Tuning a nanobody against an archaeal carrier domain

The target is a small, largely helical carrier domain-containing protein from Archaea. Its binding site is a stretch of helices and loops where exposed hydrophobic side chains sit among acidic ones.

Target sequence: MTDFEDKLLEILSKVLLLEKNAISDDLRRKDFEAWDSMAHLIIVSEIENEFEIFFEDEEVIDLWTVGDIKKVLSTKLSP

Starting nanobody: QVQLVESGGGLVQPGGSLRLSCAASGFTISSNNMGWYRQAPGKQRELVARFFRMLIAIYADSVKGRFTISGDNAKNTVYLQMNSLKPEDTAVYYCNALVPSESDPDRIYSYWGQGTQVTVSS

Residues are numbered sequentially along each chain, not by an antibody scheme. All structures and changes in binding described here were computed, and none was measured. Each mutant was built on, and compared with, the best design so far, called the incumbent.

1. Phe52→Gln in CDR2 left computed binding about level, so the starting design remained the incumbent. The ring had rested on the target's Leu41, Ile42 and Ser45. Glutamine reached only Ser45, and the nanobody's Arg53 lost the target's Met38, but a new hydrogen bond to Ser45 may have compensated.

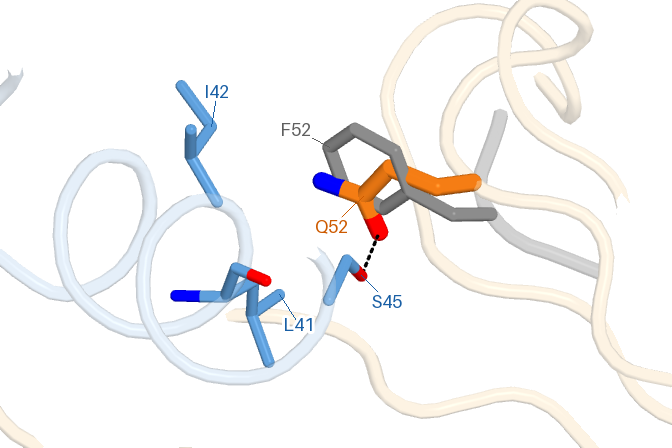
Phe52→Gln beside the target's Leu41, Ile42 and Ser45, with the old side chain gray, the new one orange and target residues blue. Dashes in these pictures mark polar contacts in a single prediction; the text counts only contacts that most of the models share.

2. Arg50→Asn/Ile58→Tyr/Leu98→Tyr sent computed binding sharply down, with no reliable pose. Arg50 had formed a salt bridge with the target's Glu48 and a hydrogen bond to its Phe55 backbone. Short, neutral asparagine could not replace that charge, and two tyrosines added bulk at existing contacts, so any of the three could have been responsible.

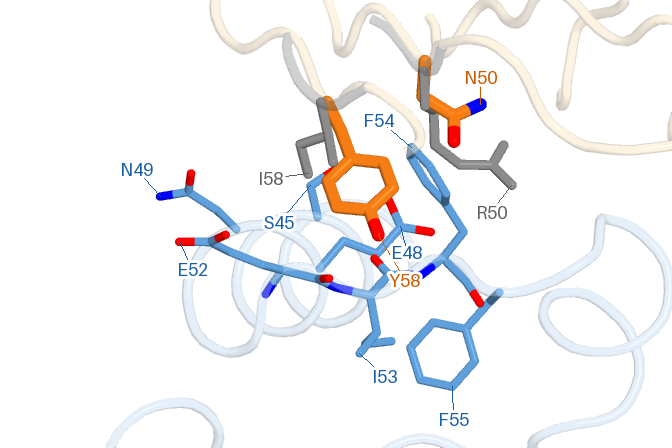
Ile58→Tyr and Arg50→Asn, laid onto the incumbent's pose near the target's Glu48, Asn49 and Phe54.

3. With Arg50→Ala/Pro100→Tyr, computed binding fell steeply and the nanobody could not be placed with confidence. Losing the Glu48 salt bridge was again a plausible cause, though tyrosine may also have crowded the target's Ser37 and Leu41, where CDR3's Pro100 had sat.

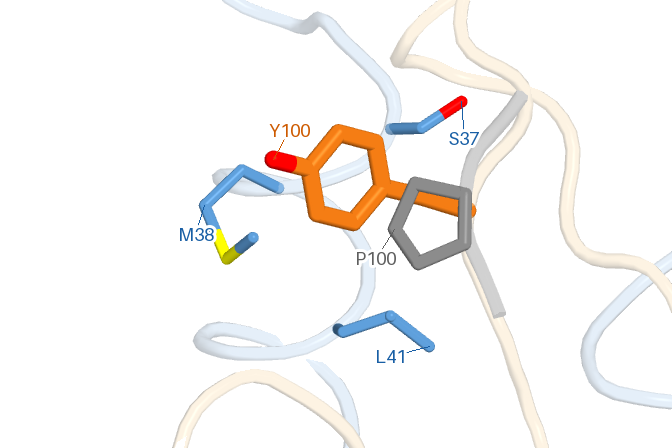
Pro100→Tyr, laid onto the incumbent's pose by the target's Ser37, Met38 and Leu41.

4. Ile56→Met/Ile58→Asp in CDR2 also brought a large drop in computed binding, leaving the pose uncertain. Ile56 had made no steady contact, whereas Ile58 lay against the target's Glu48, Asn49 and Phe54. Repulsion between aspartate and Glu48 seemed likely, but was not tested separately.

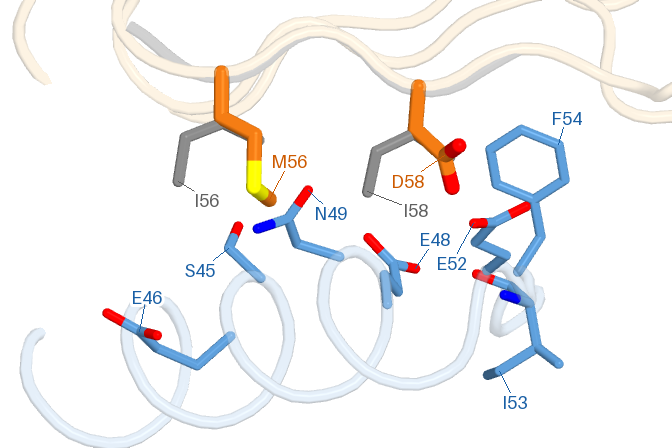
Ile58→Asp and Ile56→Met, laid onto the incumbent's pose near the target's Glu48, Asn49 and Phe54.

5. Pro100→Arg made little difference to computed binding and was not kept. The pose changed, however: where proline had touched the target's Ser37 and Leu41, arginine met Phe54 and formed a salt bridge with Glu56. The tie therefore said little about arginine's fit in the original spot.

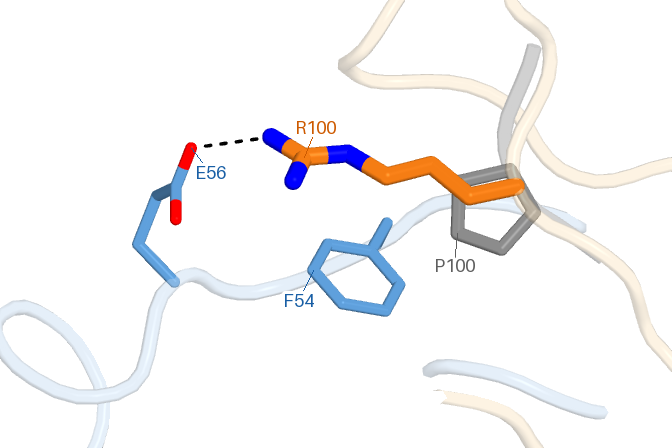
Pro100→Arg with the target's Phe54 and Glu56, the old binder laid onto the new pose.

6. Asn33→Asp/Phe52→Leu/Ser110→Thr drove computed binding far down, and no dependable pose emerged. CDR1's Asn33 had touched the target's Leu41 and hydrogen-bonded to Ser45, while Ser110 bonded to its Asp57. Added negative charge on this acidic face, or branching beside Asp57, could have hurt, as could losing the ring.

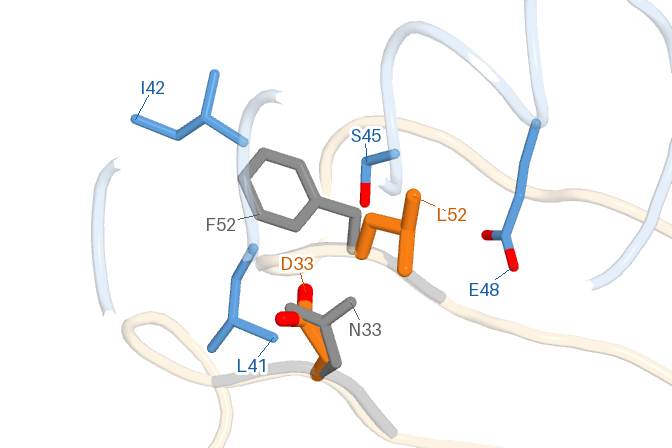
Phe52→Leu and Asn33→Asp, laid onto the incumbent's pose by the target's Leu41, Ile42, Ser45 and Glu48.

7. Asn96→Gln alone was enough to lower computed binding drastically and leave the pose unresolved. This residue at the base of CDR3 had only grazed the target's Asp57, so the contacts did not explain the result. Perhaps the longer side chain disturbed the loop's footing.

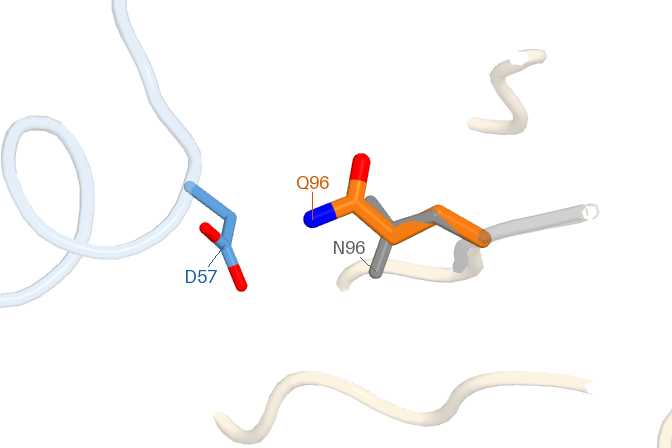
Asn96→Gln, laid onto the incumbent's pose near the target's Asp57.

8. For Asn33→Gln/Leu98→His, computed binding was far lower, again without a trustworthy pose. Both original residues had touched the target's Leu41, and Leu98 also met Asp57 and Val60. Polar histidine may have suited that largely greasy patch poorly, though glutamine's extra length was another suspect.

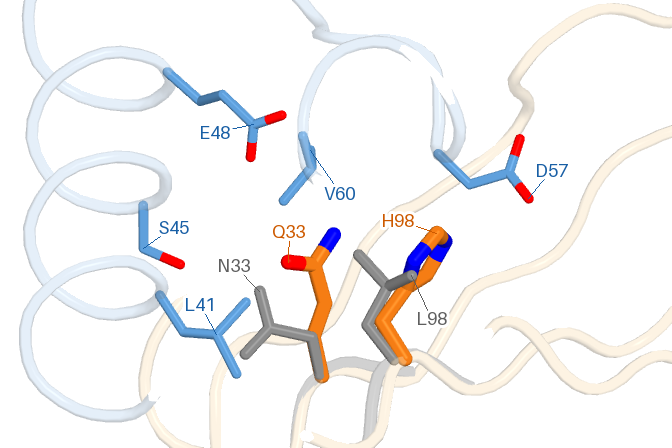
Leu98→His and Asn33→Gln, laid onto the incumbent's pose near the target's Leu41, Ser45, Asp57 and Val60.

9. Asp106→Tyr in CDR3 raised computed binding, and this mutant became the incumbent. Tyrosine kept the backbone hydrogen bond to the target's Arg29 and the contacts with Lys30 and Trp64, and added Trp35 and Asp36. The ring probably helped by covering more of this loop while removing a negative charge near its acids.

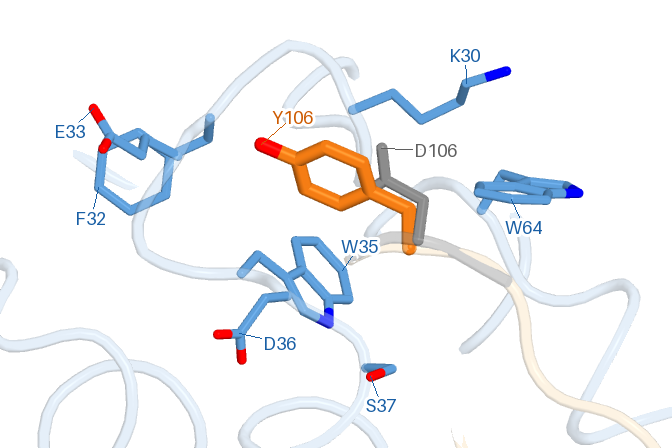
Asp106→Tyr among the target's Lys30, Trp35, Asp36 and Trp64.

10. Computed binding plunged with Arg53→Lys/Tyr106→Gly/Ser110→Ile, which yielded no convincing pose. Glycine removed the newly gained ring, isoleucine could not hydrogen-bond to the target's Asp57, and lysine altered the residue touching its Met38. Their shares of the loss could not be separated.

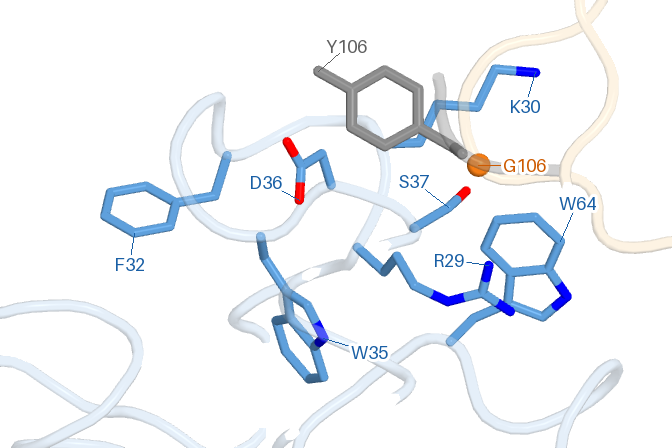
Tyr106→Gly by the target's Lys30, Trp35, Asp36 and Trp64.

11. Phe52→Met/Ser110→Arg cut computed binding heavily and left the placement in doubt. Arginine might seem a natural partner for the target's Asp57, but may have been too large for serine's spot. Every replacement of Ser110 had accompanied a steep fall, though always alongside other mutations, here a flexible methionine in place of the ring over the target's Leu41.

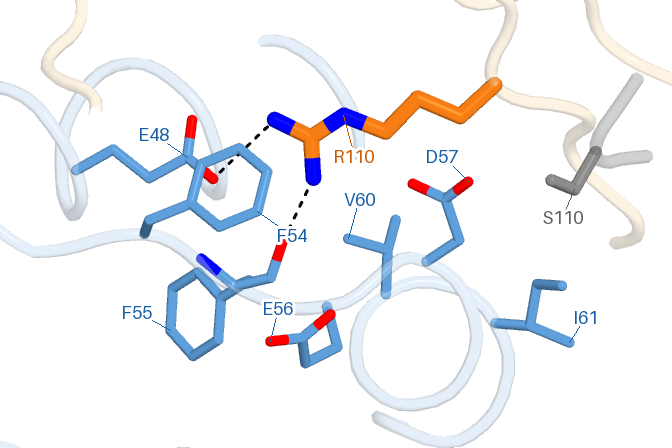
Ser110→Arg near the target's Glu56, Asp57, Val60 and Ile61.

12. Phe52→Leu on its own held computed binding roughly steady, and the incumbent stayed. Leucine kept the target's Ser45 but lost Leu41 and Ile42, while the nanobody's Pro100 picked up Met38. This tolerance suggested that the other two mutations had driven the fall in mutant 6.

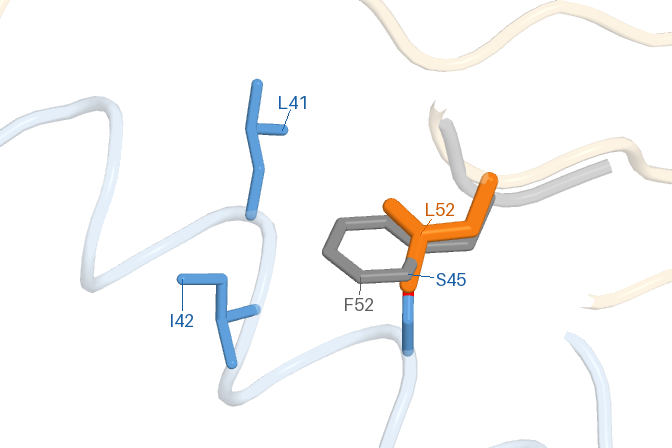
Phe52→Leu beside the target's Leu41, Ile42 and Ser45.

13. Ile58→Asn barely moved computed binding and was set aside. Of the target's Glu48, Asn49 and Phe54, asparagine touched only the last, and the nanobody's Asn33 lost its hydrogen bond to Ser45. A neutral polar group was tolerated here, consistent with charge having been a problem in mutant 4.

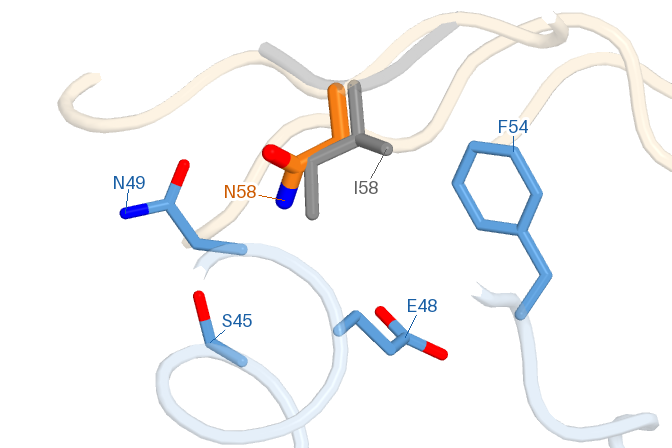
Ile58→Asn near the target's Glu48, Asn49 and Phe54.

14. Computed binding went up with Asn33→Leu/Ile58→Asn/Pro100→Ala, and all three were carried forward. Leu33 gave up the hydrogen bond to the target's Ser45 but offered Leu41 a hydrophobic partner. Asn58 retained all of isoleucine's contacts, Ala100 only brushed the helix, and the nanobody's Leu98 lost Leu41. Better matching at position 33 was a plausible, unisolated contribution.

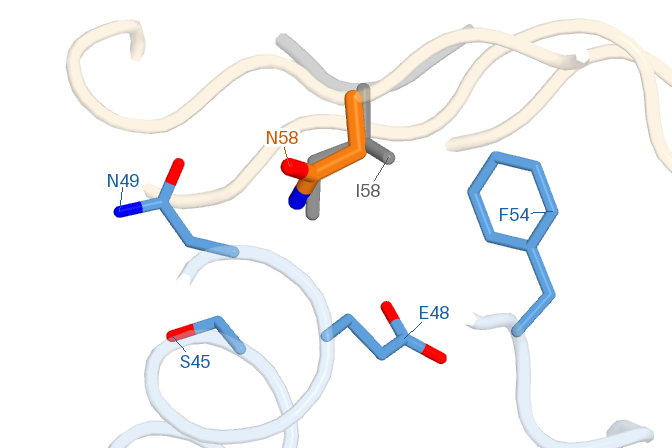
Ile58→Asn with the target's Ser45, Glu48, Asn49 and Phe54.

15. Phe52→Leu/Ile56→Pro/Asn58→Ile produced no clear change in computed binding, so the incumbent stood. Leu52 lost the target's Leu41, position 56 swapped packing on Asn49 for a backbone hydrogen bond, and Ile58 kept the same partners. The framework's Arg45 gained a salt bridge to the target's Asp57, and its Asp61 moved clear of the like-charged Glu52, without net benefit.

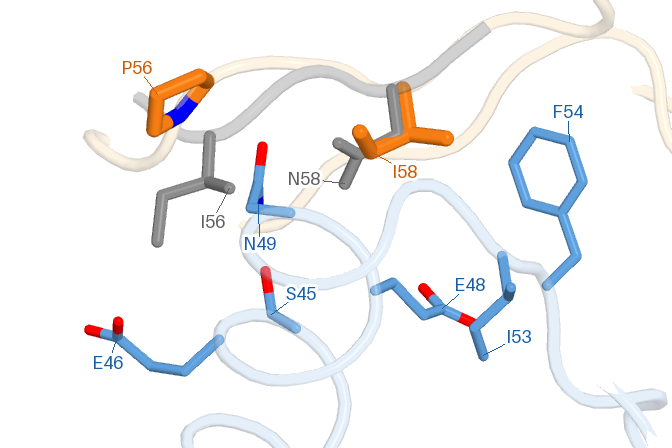
Asn58→Ile and Ile56→Pro near the target's Glu48, Asn49 and Phe54.

16. After Pro105→Ile in CDR3, computed binding was essentially unchanged, and proline stayed. The backbone bonds to the target's Ser37 survived, and isoleucine added contact with Asp36. The nanobody's Tyr106 gained packing on Arg29, but both it and Arg107 lost backbone bonds to Ser37, perhaps cancelling the gains.

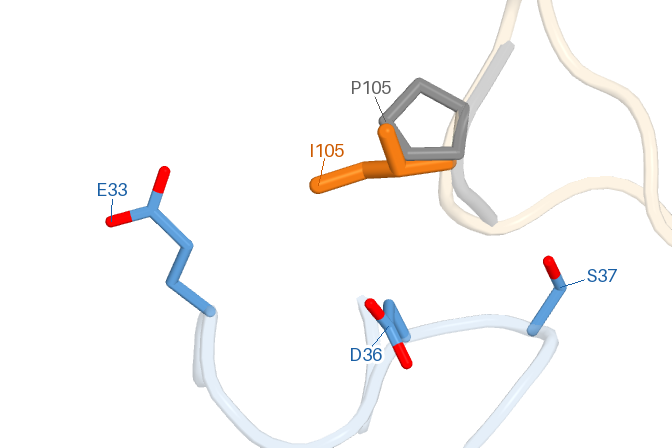
Pro105→Ile by the target's Glu33, Asp36 and Ser37.

17. Ile56→Gly/Arg107→Glu lifted computed binding and gave a new incumbent. Glu107 kept its backbone bond to the target's Ser37, while Gly56 scarcely reached Asn49, which isoleucine had pressed against. The nanobody's Leu55 now touched Ile42 and bonded through its backbone to Asn49, and Asn58 traded packing on Glu48 and Asn49 for a bond to the target's Ile53 backbone. Glycine may have let CDR2 resettle, though neither mutation was tested alone.

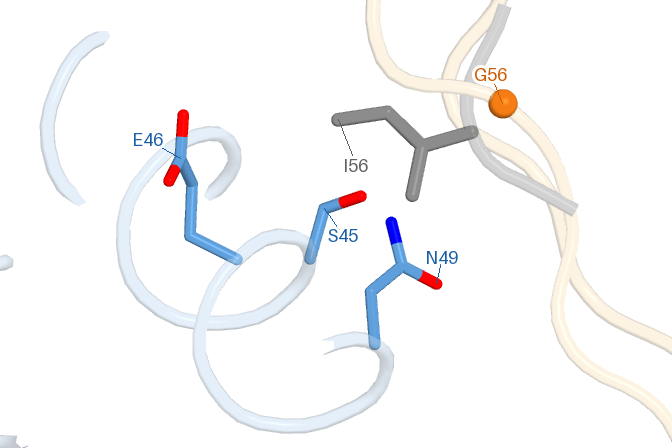
Ile56→Gly near the target's Ser45, Glu46 and Asn49.

18. Phe52→Leu, tried on this incumbent, pushed computed binding up and was kept. Leucine now held all three of the ring's partners, the target's Leu41, Ile42 and Ser45. The nanobody's Asn58 gained contact with Glu48 and Glu52, and Arg45 formed a salt bridge with Asp57. The mutation had been neutral in mutant 12, so its value apparently depended on the changes accumulated since.

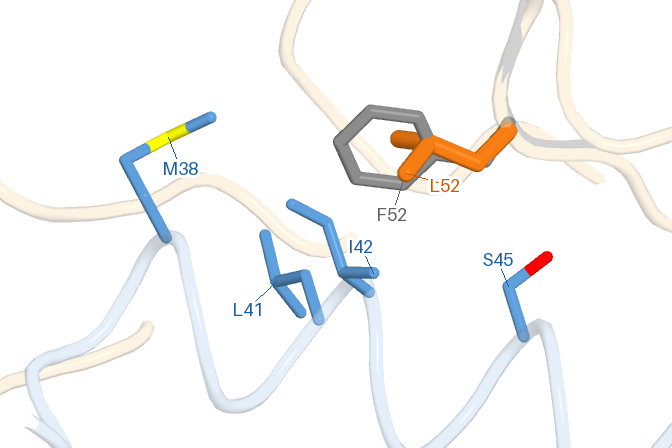
Phe52→Leu against the target's Met38, Leu41, Ile42 and Ser45.

19. Asp104→Glu/Pro105→Leu left computed binding much as it was and was not adopted. Position 104 still only skimmed the target's Ser37, while Leu105 kept the backbone bonds and added Asp36. The nanobody's Tyr106 gained packing on Arg29 but lost its bond to the Glu33 backbone, and Asn58 lost packing on Glu48. As in mutant 16, extra bulk at 105 seemed merely to exchange contacts.

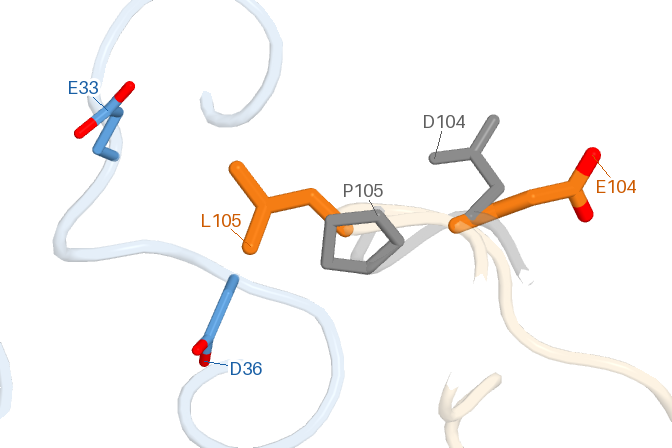
Pro105→Leu and Asp104→Glu near the target's Glu33 and Asp36.

The best design was mutant 18, carrying Asn33→Leu/Phe52→Leu/Ile56→Gly/Ile58→Asn/Pro100→Ala/Asp106→Tyr/Arg107→Glu. Its computed binding was far above the starting design's, with a confidently predicted interface.

Final nanobody: QVQLVESGGGLVQPGGSLRLSCAASGFTISSNLMGWYRQAPGKQRELVARFLRMLGANYADSVKGRFTISGDNAKNTVYLQMNSLKPEDTAVYYCNALVASESDPYEIYSYWGQGTQVTVSS

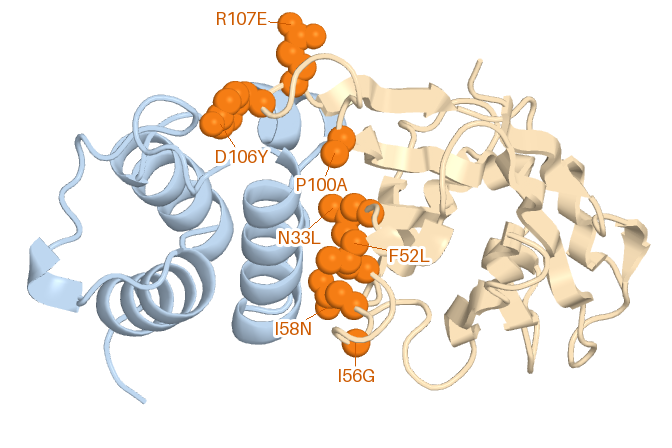
The final complex, with the target pale blue, the binder pale orange and side chains that differ from the start as orange spheres.

Against this target, the predictions favored an aliphatic core. The nanobody's Leu33, Leu52, Leu55, Leu98 and Ile108 together covered the target's Leu41, Ile42, Val44, Val60 and Ile61. An aromatic side chain at nanobody position 106 suited the target's loop around Trp35, while the backbone of 105 to 107 held Ser37. Small residues at 56 and 100 and a neutral one at 58 belonged to improved combinations, without being individually proven.

Around that core, the favored designs kept specific partners for the target's acids: Arg50 for Glu48, Lys64 for Glu52, and Ser110 and Arg45 for Asp57. The clearest thing to avoid was lengthening the nanobody's Asn96 to glutamine. Replacing Arg50, Leu98 or Ser110, or putting aspartate at 33 or 58, also looked risky, although those predictions came only from combined mutations.